Editing a nanobody against an Alkalimonas LprI-like protein

The target is a lysozyme inhibitor LprI-like N-terminal domain-containing protein from Alkalimonas, possibly a single domain of it.

Target sequence: MIFSLTLLAVSLHTAAIEELCPWPESGSQQQRYHQQLSCYDRELVKARRSLAQWEQHHTFVLQQHSQRTGRPAAFNSFKSAQETFAQLKEQHCRWQYQLQLPDVQQGAAYYKRCQLQLIKQRTEQLESLAAR

Starting nanobody, numbered sequentially along the chain: QVQLQESGGGLVQAGGSLRLSCAVSGIIVRRSFLYWYRQAPGKQRELVAIITTNSKTTYADSAKGRFTISRDNTKNTVYLQMDNLKPEDTAVYYCNARRRLDLYWGQGTQVTVSS

All structures and binding changes described here were predicted by computer rather than measured in the lab.

Round 1. Swapped into the starting design, which served as the first reference (the best design so far), Thr53Trp severely impaired predicted binding. The binder's Thr53, in CDR2, had only grazed target Ala131, and the variant could not be placed reliably. A bulky indole may not fit beside the end of the target chain.

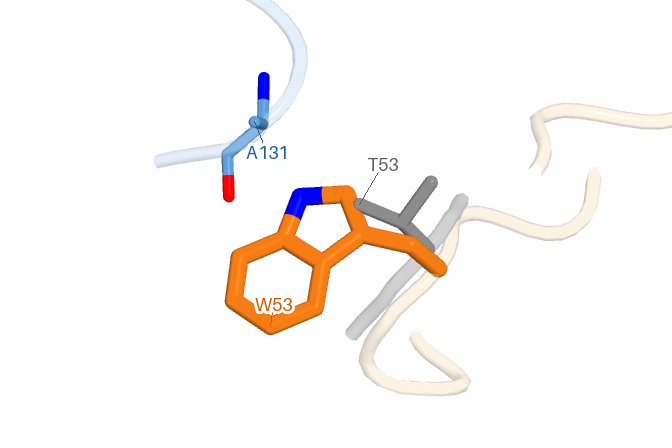
Thr53Trp overlaid on the earlier pose near target Ala131, with the old side chain gray, the new one orange and target residues blue. Only one of the repeated predictions is pictured each time, with dashes for its possible hydrogen bonds; the text counts only contacts that most of the models share.

Round 2. The Phe33Ile variant was a worse predicted binder than the reference. In CDR1, Phe33 had rested against target Trp54, His57, Ala130 and Ala131, and isoleucine no longer reached Ala131. The binder gained contacts with target Gln53 through Tyr35 and Asn96, but its Arg98 and Arg100 lost backbone-mediated hydrogen bonds. The broad ring probably filled this partly aromatic patch better.

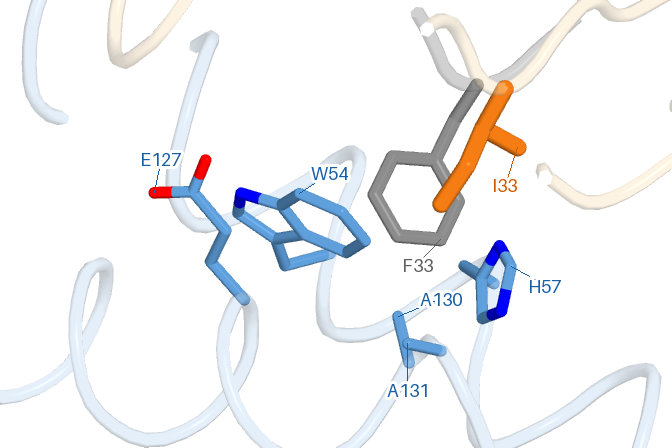
Phe33Ile with target Trp54, His57, Glu127, Ala130 and Ala131.

Round 3. Predicted binding by the Arg100Leu variant resembled that of the reference. This CDR3 residue had hydrogen-bonded to target Trp54 and Glu127 through its backbone. Leucine preserved those bonds, added another to target Ser50 and lay against Glu124 and Glu127. The backbone seemed to matter more than the side chain, and the edit was not kept.

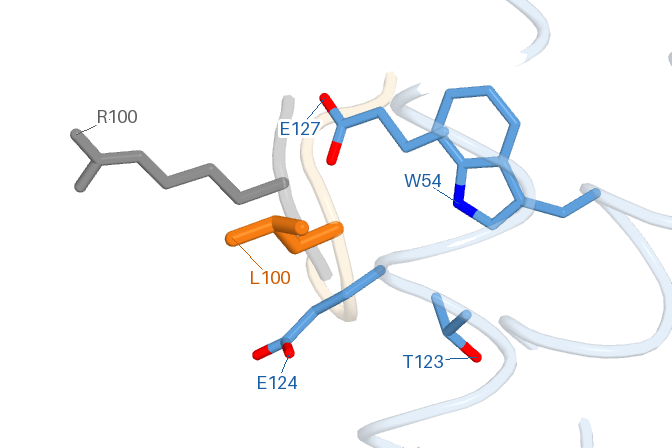
Arg100Leu with target Trp54, Thr123, Glu124 and Glu127.

Round 4. The Asn54Thr variant, modelled with the target, was seemingly a much weaker binder. Asn54 in CDR2 had hydrogen-bonded to the backbone of target Ala131, whereas the variant gave no trustworthy complex. Shorter, branched threonine may have missed that bond or disturbed the loop's turn.

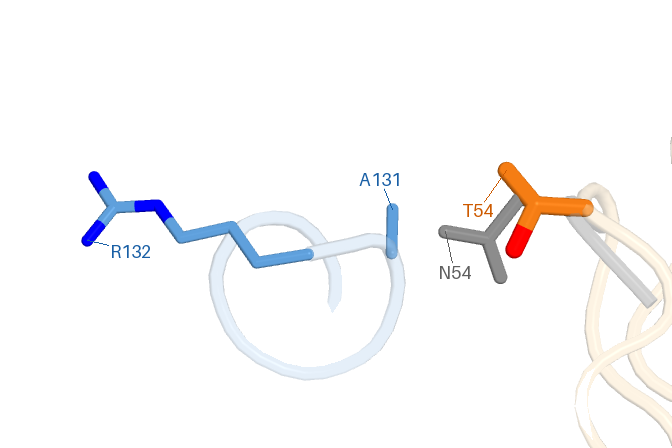
Asn54Thr superimposed on the earlier pose beside target Ala131 and Arg132.

Round 5. Thr58Leu came out far behind the reference in the predictions. Thr58 in CDR2 had nestled against target Phe60, Val61 and Gln64, and leucine retained only Phe60 and Val61. Target Gln64 also lost its hydrogen bond to binder Lys64, bonding to the backbone of binder Tyr59 instead. The site appeared to prefer a compact residue.

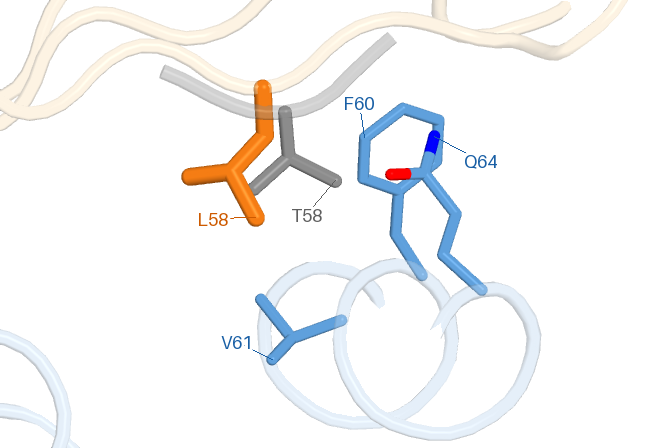
Thr58Leu with target Phe60, Val61 and Gln64.

Round 6. The Lys56Gly variant looked, as modelled, like a far worse binder than the reference. Lys56 in CDR2 had lain along the target's terminal Arg132 and hydrogen-bonded to its backbone. With glycine, the binding position became uncertain, perhaps because the edit both removed that side chain and loosened the loop.

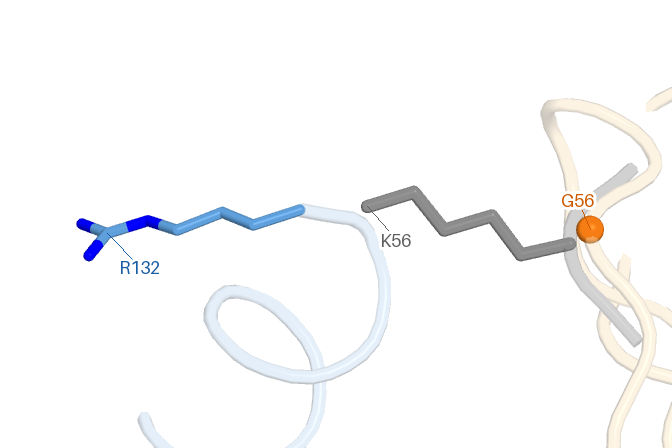
Lys56Gly laid onto the earlier pose next to target Arg132.

Round 7. Introducing Thr58Trp sharply weakened predicted binding. Threonine had fitted against target Phe60, Val61 and Gln64, but tryptophan yielded no dependable model of the complex. Together with the leucine result, this suggested little spare room between this part of CDR2 and the target helix.

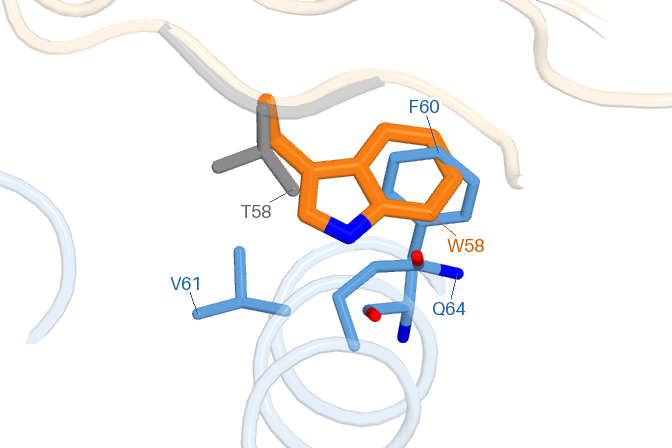
Thr58Trp overlaid on the earlier pose with target Phe60, Val61 and Gln64.

Round 8. The Ser32Tyr variant was a better predicted binder and became the new reference. Neither residue at this CDR1 position touched the target consistently. Elsewhere, binder Leu101 gained contact with target Ala47, while binder Leu103 lost contact with target Ser50. These shifts did not clearly explain the gain, though tyrosine might have steadied the binder's own loops.

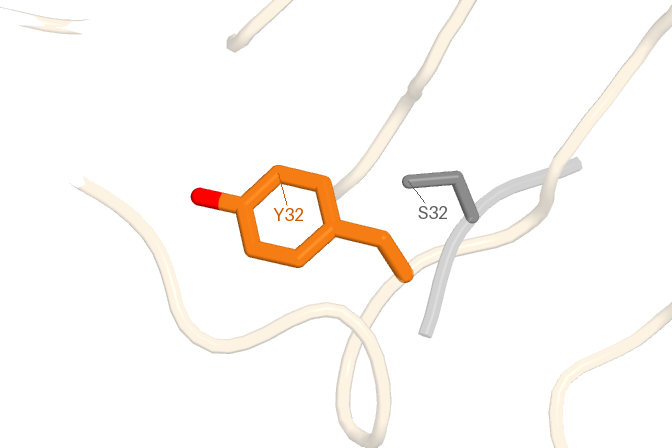
Ser32Tyr, with no target residue near enough to be drawn.

Round 9. Predicted binding by the Arg99Asn variant trailed far behind that of the reference. At this CDR3 position, arginine and asparagine alike only brushed target Trp54 and Glu127, and binder Arg100 even gained contact with target Glu124. The contacts did not account for the drop.

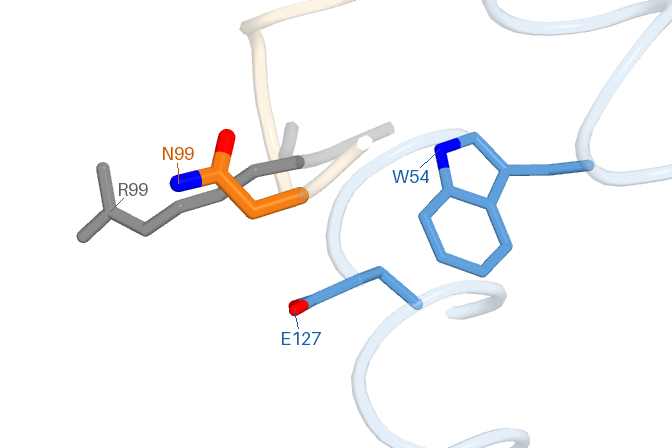
Arg99Asn with target Trp54 and Glu127.

Round 10. In its modelled complex, the Arg99Met variant appeared to be a much weaker binder. Methionine likewise just skimmed target Trp54 and Glu127, while binder Phe33 lost contact with Glu127. Since a short polar residue and a long nonpolar one both fared poorly, arginine may have supplied useful positive charge near that glutamate or supported the loop's shape.

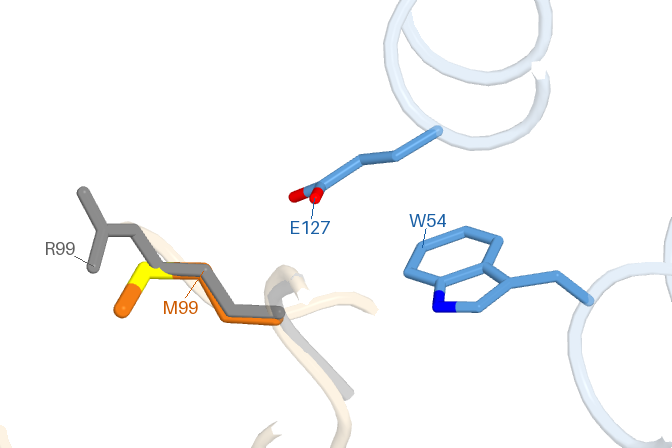
Arg99Met with target Trp54 and Glu127.

Round 11. Leu101Arg was predicted to fall behind the reference. Leu101 in CDR3 had sat against target Ala47, Lys120 and Thr123. Arginine formed a salt bridge with target Glu43, but gave up Ala47 and Thr123 and brought positive charge close to Lys120. That repulsion, along with the lost packing, plausibly outweighed the new bridge.

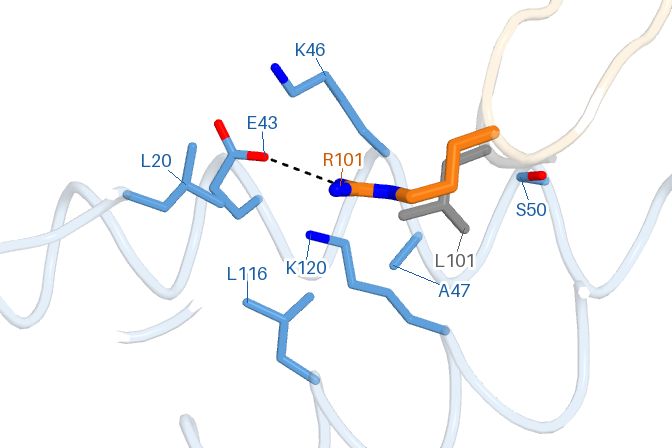
Leu101Arg among target residues including Glu43, Ala47, Ser50 and Lys120.

Round 12. The Arg100Phe variant looked neither better nor worse than the reference in predicted binding. Its backbone maintained the hydrogen bonds to target Ser50, Trp54 and Glu127, and its ring added contacts with target His13, Lys120, Thr123 and Glu124. As with leucine, extra packing brought no evident benefit, so Arg100 stayed.

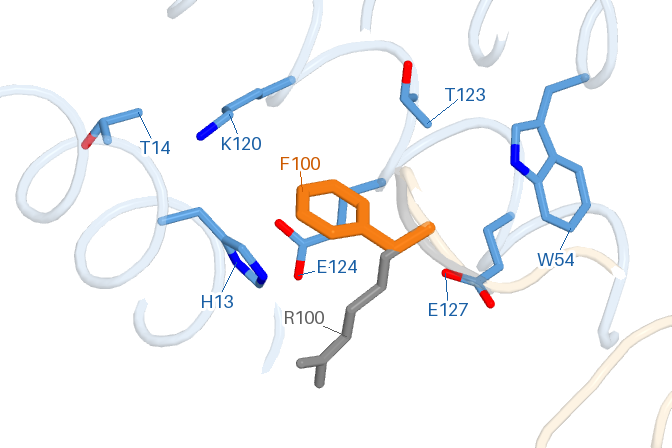
Arg100Phe among target residues including His13, Trp54, Lys120, Thr123, Glu124 and Glu127.

Round 13. Placed in the reference, Arg98Leu boosted predicted binding and was carried forward alongside Tyr32. Arg98 in CDR3 had hydrogen-bonded to target Gln53 and pressed against Gln53 and Trp54. Leucine surrendered the bonds but extended the packing to target Ser50. Binder Asn96 now hydrogen-bonded to Gln53, and binder Tyr37 traded its bond to Gln53 for packing. Binder Arg100 lost its backbone bond to Ser50 but formed a salt bridge with target Glu127. A nonpolar side chain may have suited the tryptophan's surroundings by avoiding the cost of partly burying a charge.

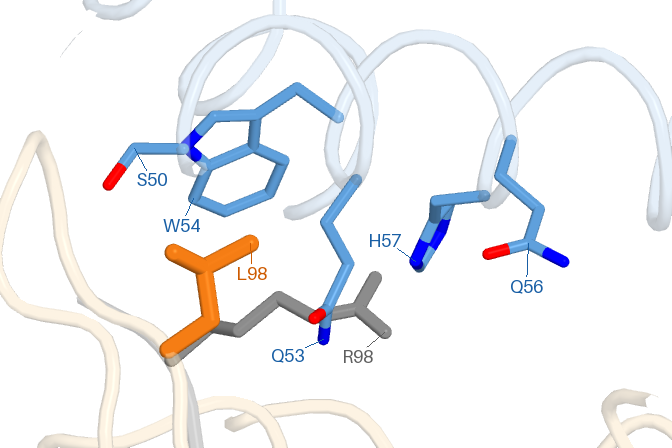
Arg98Leu with target Ser50, Gln53, Trp54, Gln56 and His57.

Round 14. The Leu101Asp variant was predicted to bind about as well as the reference. Aspartate held on to the backbone hydrogen bond to target Ser50 and exchanged leucine's packing against target Ala47, Lys120 and Thr123 for a salt bridge with Lys120. Opposite charge apparently compensated for lost packing, consistent with arginine's poorer showing here. Leu101 was retained.

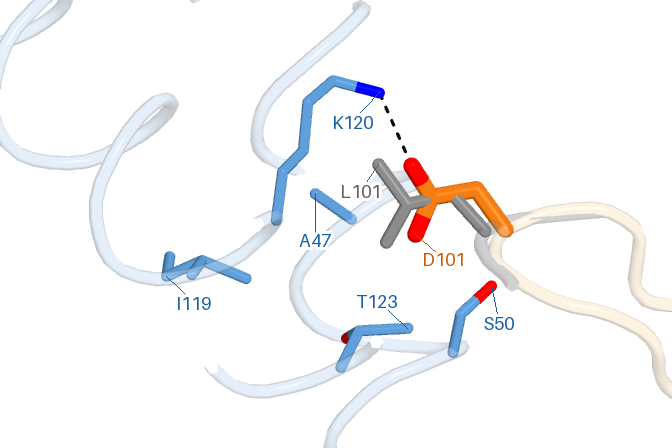
Leu101Asp with target Ala47, Ser50, Ile119, Lys120 and Thr123.

Round 15. Computed binding by the Ile50Leu variant roughly matched that of the reference. Both isomers, at the start of CDR2, leaned on target His57 and Phe60. Nonpolar bulk of this size seemed sufficient wherever it branched, and Ile50 remained.

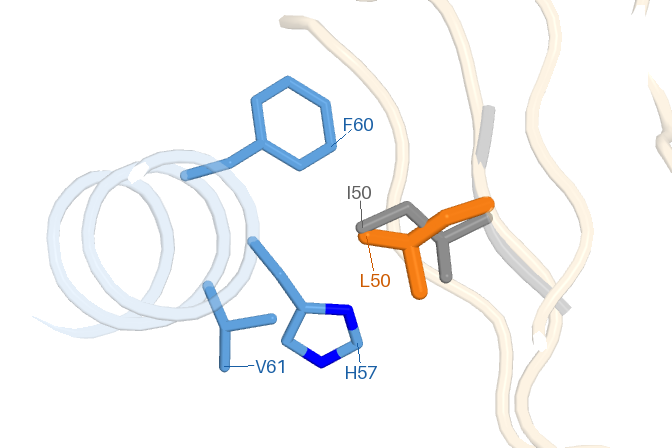
Ile50Leu with target His57, Phe60 and Val61.

Round 16. The modelled Thr52Asn variant was seemingly no different as a binder. Thr52 in CDR2 had scarcely reached target His57 and Ala130. Asparagine hydrogen-bonded to the backbone of Ala130, and binder Phe33 regained contact with target Glu127, but binder Lys56 lost its bond to target Arg132. The gains and the loss may have cancelled, and the edit was left out.

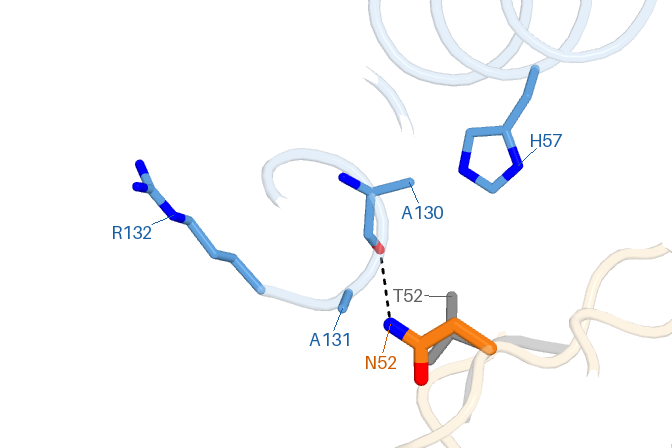
Thr52Asn with target His57, Ala130, Ala131 and Arg132.

The best design overall was Ser32Tyr+Arg98Leu, which had a confidently modelled interface and far better predicted binding than the start.

Final sequence: QVQLQESGGGLVQAGGSLRLSCAVSGIIVRRYFLYWYRQAPGKQRELVAIITTNSKTTYADSAKGRFTISRDNTKNTVYLQMDNLKPEDTAVYYCNALRRLDLYWGQGTQVTVSS

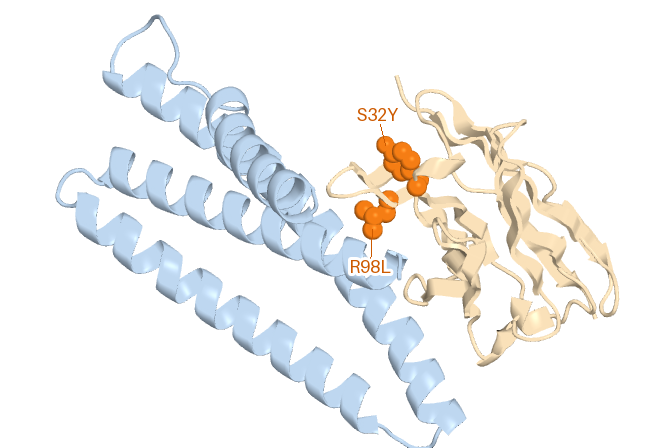
The final complex, with the target pale blue, the binder pale orange and the side chains changed by Ser32Tyr+Arg98Leu as orange spheres.

Against this target, the predictions favored aromatic and nonpolar cover for the helix bearing Trp54, His57 and Phe60. The binder supplied it through the ring of Phe33, leucine at 98, and isoleucine or leucine at 50, with compact threonine at 58. Binder Tyr35, Tyr37, Lys64 and Asn96 added hydrogen bonds along that helix, although they were never varied. Near the target's C-terminus, the predictions favored keeping binder Asn54 and Lys56, which bonded to the backbone there.

Binder position 100 appeared to work through its backbone and tolerated varied side chains, while 101 accepted either nonpolar leucine or a negative partner for target Lys120. Tyr32 and Arg99 were favored despite little or no direct contact. The predictions argued against bulky residues at binder positions 53 and 58, shorter ones at 33, 54 and 56, neutral replacements at 99, and positive charge at 101.